The target was an addiction module antitoxin from Campylobacterota, or possibly one domain of it: MRIEVLNAFKKEFKNLLKKDKFLIDEYESLISQLQTNPYLGTSIGDSRYKIRLKNSSNNKGKSGGYRVITYTKIEDTIVLVYIYSKNDIENVSTEKIDTIIKSYKNN

The starting antibody Fv, numbered sequentially along each chain, was: VH: QVQLVQSGAEVKKPGASVKVSCKAFGYTFTSYYIHWVRQAPGQGLEWVGWINPNSGNTKYAQKFQGRVTMTRDTSISTAYMELSRLRSDDTAVYYCARNGKHSYAGRLGVWGQGTMVTVSS VL: DIQMTQSPSSVSASVGDRVTIACRASQDLFIHLNWYQQRPGKAPQLLIYAYIFRASGVPSRFSGSGSGTDFTLTINSLQPEDFATYYCQQSYTESLTFGGGTKLEIK

Structure prediction before any mutation:
């Protein structure tokens, strides 16, 4: 299984990582799980999935955590499209995800 | 407490094979990948491959494909690297190292002491 | 394979000096860049992971920085024990690659 990481994901991940170094462990676990399950998470249509990552650094205890948006290509490639913290936003808009994936497909 | 202990130095002739062992202590052996990295005298580090001790799955550097075999015995928490058809330029110190629980955790935090393998006629 | 180029190959410095070591990758590594220290006659030791985080027990005089393809290890106020060889290493792929090393010698 091939995994590609988009610039939007990279930018957001680096910002989140600076605030929570333990996110590296969740990210590494995610990559390993995607190797054996390209459909990991909840389908949001159009070959896209939403995956929950916990936030081990959040001493507020509650839910939050992180969300990863993926796009699974037919050819056994999984694309990491976007990541966000539930502490920062509740959801990412469909329009934003569409724009990122469209840009990826045109390159 | 967490450590990797390797087998002793080996002297081999060209064309022979060598099998180096790496015994793990102080952690759950099957939870972490074992990498093999070699270093020729006066040279840099060269990645040879990894084994997932839980599954037995392996990945080898292209340079070593067809000459290296990595195995493990989970009952004694020991990983092995066998290199066949030895050449003089295989003379090196061979290290085992533990990475994280996943292949993408390619940071090598625990290293064995190294095993010198000398290939000479 | 991802090629890793370190510079300089060697550097002479005095105790108390500030030293920087560069590492360049043939492609964007995202965050997947690690640094190792190897003292003469010893096994390598992990120094920096995920391009910026010090491994356990590593003194604060060591820091990592960089972006994508260009990474730097900085050692502030060199100590006698810092005279060693330093390696960068990519873990972007499952097949690891090391840089050629930088030997740090006492002037």

All structures and binding outcomes described here were computed, and none was measured.

The first mutant paired VH Y104D with VL D28S, and it sharply lowered predicted affinity. VH Y104 had rested against target I31, while VL D28 had formed a salt bridge with target K10. The mutant could not be placed reliably on the target, so its contacts were unknown, but losing either interaction could have contributed.

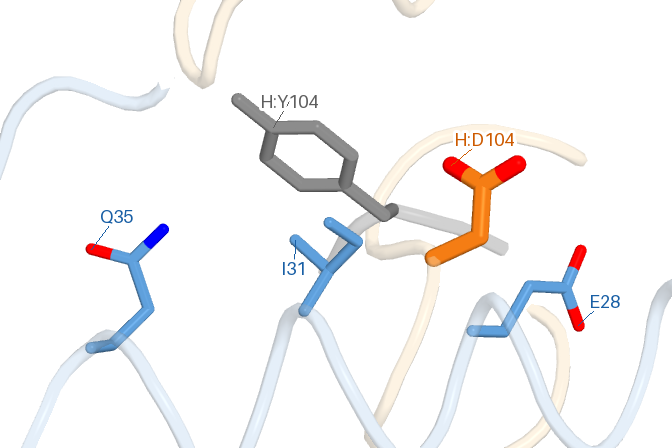
VH Y104D near target E28, I31 and Q35, with the old side chain in gray, the new one in orange and target residues in blue. These views use one predicted model apiece and draw its polar contacts as dashes; the text follows the consensus of the predictions, so the two can differ.

With VL Y51N and F53T, predicted target engagement was much reduced relative to the parent sequence, still the starting design. VL Y51 had grazed target K14 and K18, whereas asparagine made no lasting contact. Threonine kept the phenylalanine's contact with target K21 but not with L17, and VL F30 lost target K14. Trading both rings for small polar groups probably left this helical surface too thinly covered.

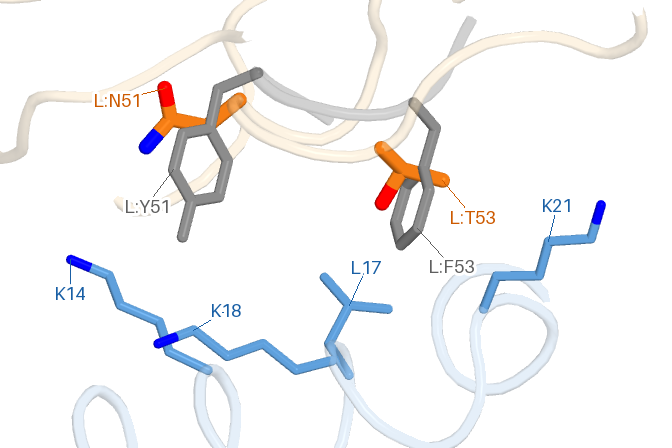
VL Y51N and F53T beside target K14, L17, K18 and K21.

VL Y51W was probably a neutral change, according to the model. Tryptophan lay against target K14 and K18, which tyrosine had only brushed, but the fuller contact brought no evident advantage and tyrosine was retained.

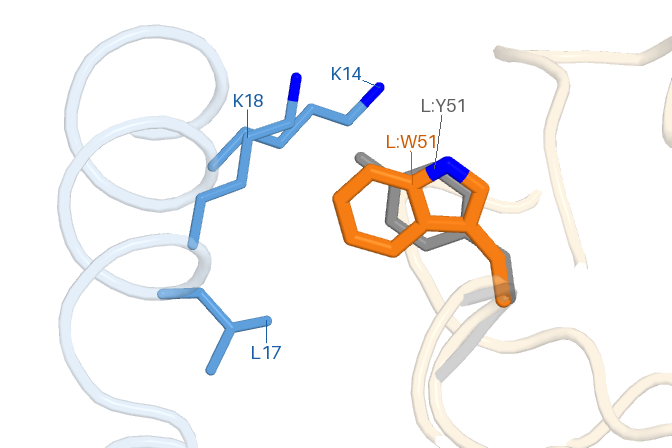
VL Y51W beside target K14, L17 and K18.

Here is what VH Y104L and VL D28Y did to the binder: they greatly lowered its predicted affinity. Leucine still met target I31 and also reached Q35. The new VL tyrosine lay against target K10 and hydrogen-bonded to it, but could not replace the charge pairing, and VL F30 and I31 both lost target K14. The missing salt bridge was a plausible cause, although the two changes were not separated.

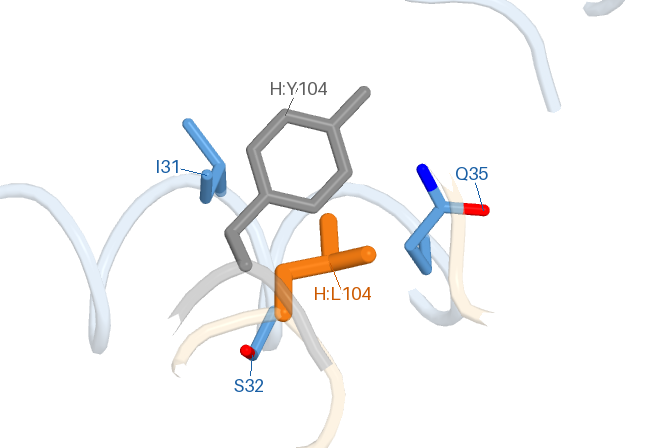
VH Y104L beside target I31, S32 and Q35.

The effect of VL F53N was to improve predicted engagement relative to the parent sequence. Phenylalanine had leaned on target L17 and K21; asparagine stayed against K21 and added a hydrogen bond to its backbone. VL Y51 and I52 took over the contact with target L17, and I52 also reached target K18, although VL H32 parted from target Y27. The amide seemed to supply a polar anchor while its neighbours covered the leucine. This mutant became the parent sequence.

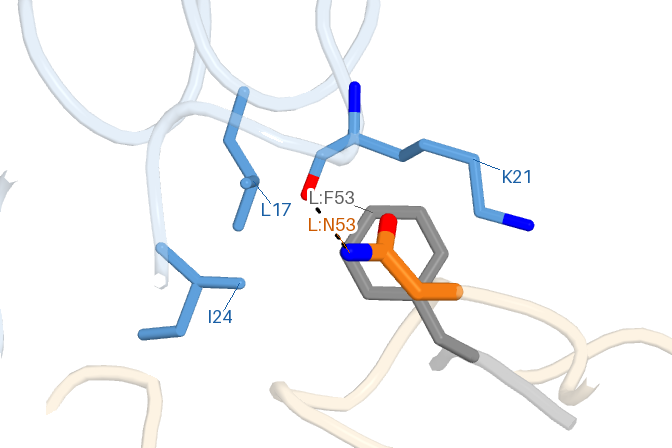
VL F53N beside target L17, K21 and I24.

VL F30T with R54W was predicted to give a far worse binder. VL F30 had nestled among target F9, K10, F13, K14 and Y27, and the backbone of VL R54 had hydrogen-bonded to target K21. No dependable binding geometry emerged for the mutant. Threonine was probably too small to stand in for the ring, though the tryptophan may also have interfered.

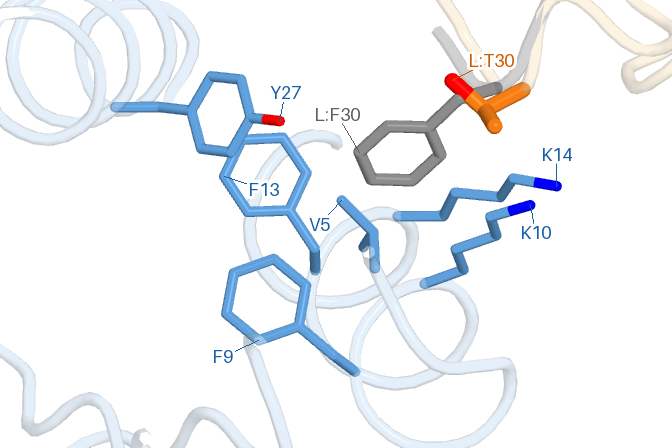
VL F30T, laid onto the parent's pose, among target V5, F9, K10, F13, K14 and Y27.

Introducing VL F30E and Y51D lowered predicted affinity steeply. Each acid found a target lysine, E30 pairing with K10 and D51 with K14, but the binder shifted. Glutamate left the target's aromatic cluster for E4 and V5, hydrogen-bonding to the V5 backbone. Despite some new contacts elsewhere, VL D28 lost its bridge to target K10, VL A50 left target I24, and VL positions 51 and 52 left target L17. The new charge pairs apparently could not repay the lost nonpolar packing.

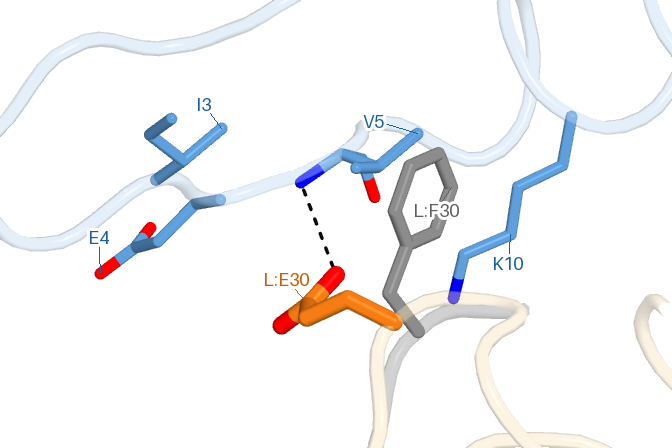
VL F30E near target I3, E4, V5 and K10, with the old binder laid onto the new pose.

With VL F30H and I31V, modelled engagement was reduced relative to the parent sequence. Histidine kept target K10, F13 and K14 but gave up F9 and Y27, although VL H32 regained contact with that tyrosine. Valine preserved isoleucine's contacts with target F13 and K14 and added L17. The smaller, more polar ring at VL 30 therefore seemed the likelier liability.

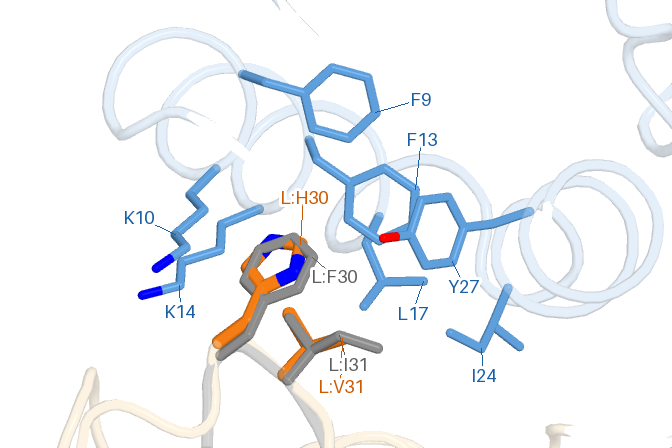
VL F30H and I31V among target F9, K10, F13, K14, L17 and Y27.

VL I31V with S91G gave what was probably a better binder in the model, and both changes were carried forward. Valine again added target L17 to F13 and K14. Neither serine nor glycine at VL 91 touched the target consistently, while VH H102 lost target S32 and VH A105 lost target E28. The contacts did not fully explain the gain, which could have come from valine's fit, an indirect effect of glycine, or both.

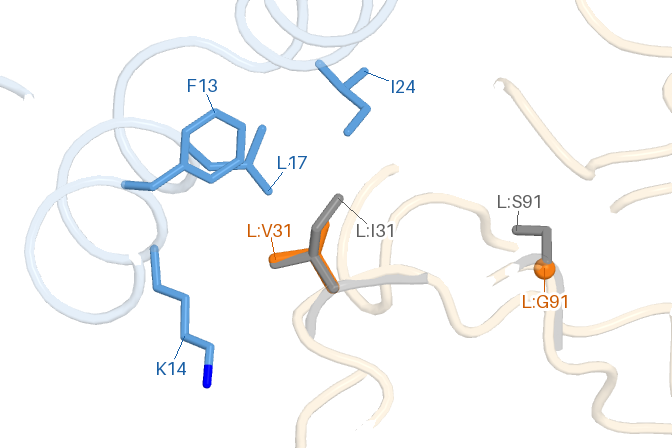
VL I31V and S91G with target F13, K14, L17 and I24.

Together, VH Y104N and G106R raised predicted affinity, and this mutant became the parent sequence. Tyrosine had by then been touching target I31 and hydrogen-bonding to Q35. Asparagine kept target I31, settled against E28 and hydrogen-bonded to the E28 backbone, as a short amide is well suited to do. Arginine, like the glycine before it, had no stable partner, though its charge may have complemented the acidic target residues D25 and E28. Neither change could be credited alone.

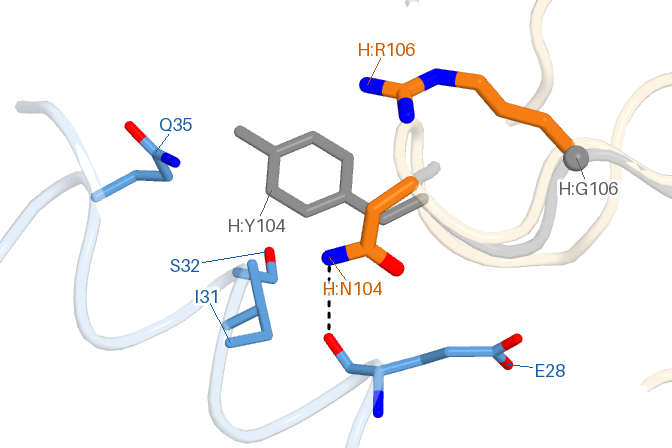
VH Y104N and G106R with target E28, I31, S32 and Q35.

The effect of VH A105K and VL V31W was a large reduction in predicted engagement. Alanine had sat against target E28, and valine against target F13, K14 and L17. The mutant's position on the target was uncertain, so crowding by the much larger side chains could only be inferred.

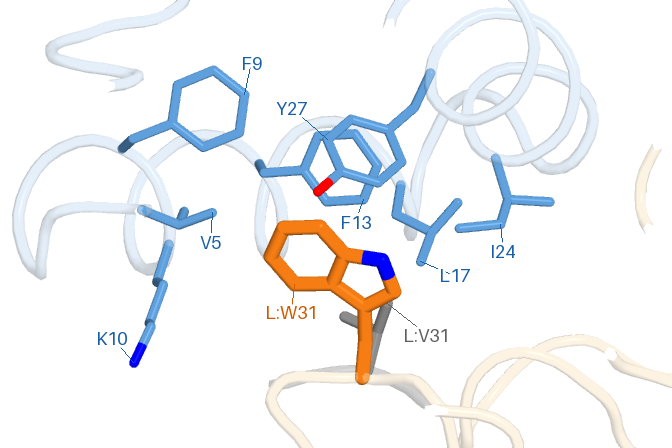
VL V31W among target F9, K10, F13, L17, I24 and Y27.

VH N99Q with N104Y was expected to be a far worse binder. VH 99 made no persistent target contact in either form. The restored tyrosine touched target E28 and I31, but a hydrogen bond from its own backbone to E28 replaced asparagine's bond to the target backbone. Farther away, VL Y49 lost target I24 and VL R54 lost its bond to target K21. This was consistent with a preference for asparagine at VH 104, although glutamine might have disturbed the loop.

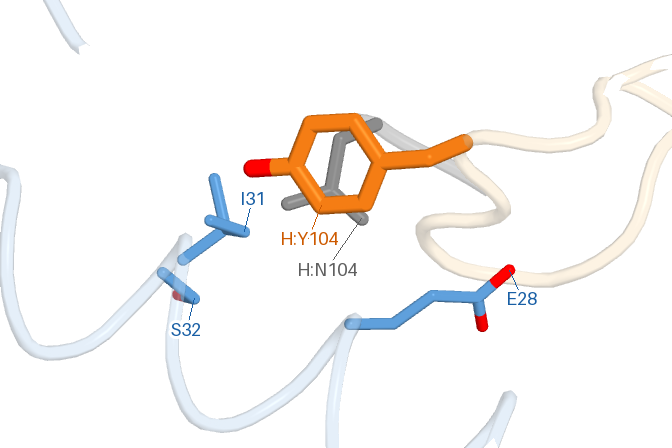
VH N104Y beside target E28, I31 and S32.

Here is what VL F30Y and V31D did: they cut predicted affinity severely. Phenylalanine and valine had jointly covered target F13 and K14, with F9, K10, Y27 and L17 around them. No trustworthy arrangement was found for the mutant. Burying an aspartate on that largely nonpolar patch would probably be costly, and the added hydroxyl may also have fitted poorly.

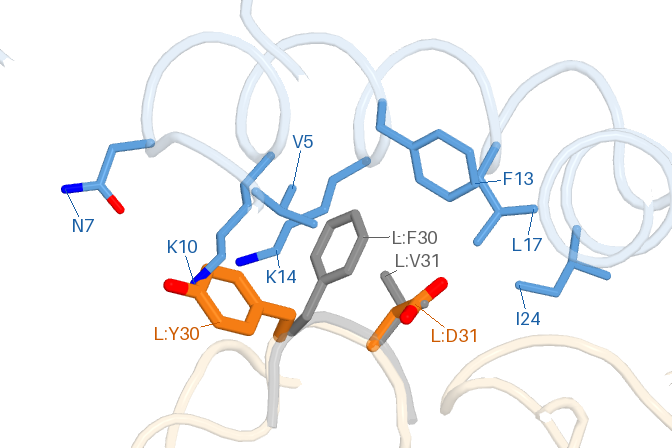
VL F30Y and V31D, laid onto the parent's pose, near target K10, F13, K14 and L17.

With VH A105N and VL F30Y, computed engagement fell far below that of the parent sequence. Alanine had touched target E28 and phenylalanine the aromatic cluster, but the new complex was too uncertain to assign contacts. A second poor result with VL Y30 cast suspicion on its hydroxyl, without clearing the larger side chain at VH 105.

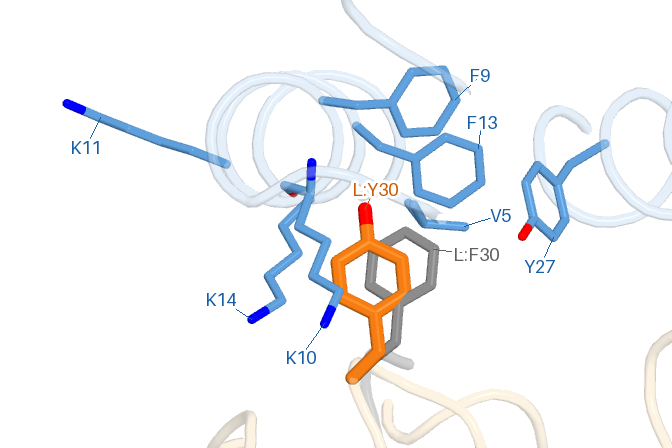
VL F30Y, laid onto the parent's pose, among target F9, K10, F13, K14 and Y27.

VH H102Y with VL I52L was probably neutral for predicted binding, and the parent sequence was kept. Tyrosine met target E28, S29 and S32 just as histidine had, and leucine matched isoleucine against target L17 and K18. VL Y51 lost target L17 with no evident net cost.

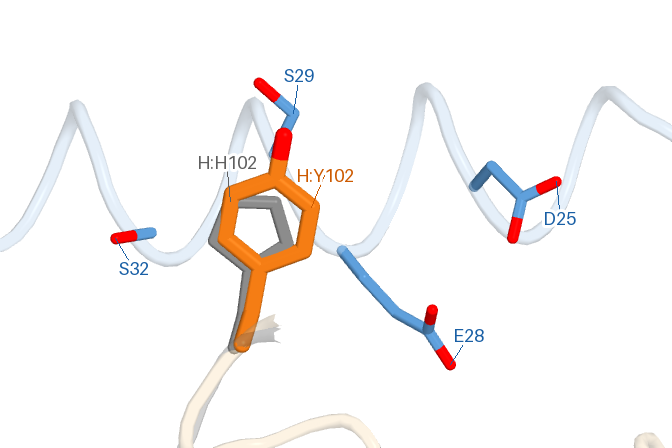
VH H102Y beside target D25, E28, S29 and S32.

The best design overall carried VH Y104N and G106R with VL I31V, F53N and S91G. Its interface was modelled with confidence, and it was predicted to bind far better than the start: VH: QVQLVQSGAEVKKPGASVKVSCKAFGYTFTSYYIHWVRQAPGQGLEWVGWINPNSGNTKYAQKFQGRVTMTRDTSISTAYMELSRLRSDDTAVYYCARNGKHSNARRLGVWGQGTMVTVSS VL: DIQMTQSPSSVSASVGDRVTIACRASQDLFVHLNWYQQRPGKAPQLLIYAYINRASGVPSRFSGSGSGTDFTLTINSLQPEDFATYYCQQGYTESLTFGGGTKLEIK

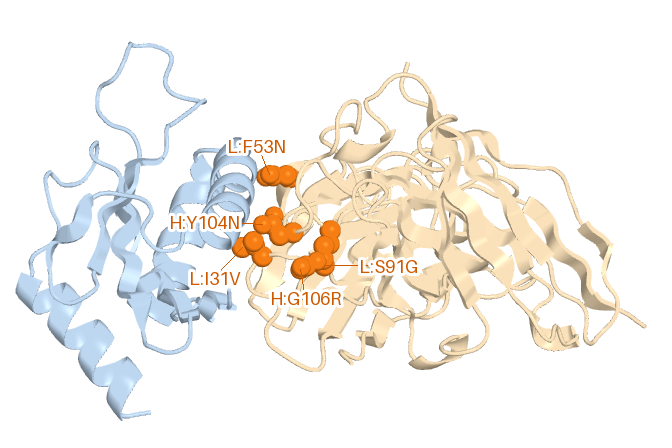
The final complex, with the target in pale blue, the binder in pale orange and side chains that differ from the start as orange spheres.

The predictions favored a binder that covered the target's helical face with a close-fitting nonpolar centre and polar anchors around it. The centre was best served by phenylalanine at VL 30, against target F9, F13 and Y27, and a compact aliphatic residue such as valine at VL 31. Hydrophobic side chains at VL 49 to 52 covered target I24 and L17. Asparagines at VL 53 and VH 104 bonded to the target backbone at K21 and E28, while VL D28 paired with target K10 and VH R107 with target D25 and E28. VL G91 and VH R106 accompanied gains without steady contacts of their own, and similar side chains were tolerated at VL 51, VL 52 and VH 102. Although the evidence came from paired changes, the predictions argued against a more polar residue at VL 30, bulk or charge at VL 31, enlarging VH A105 and removing the acid at VL 28.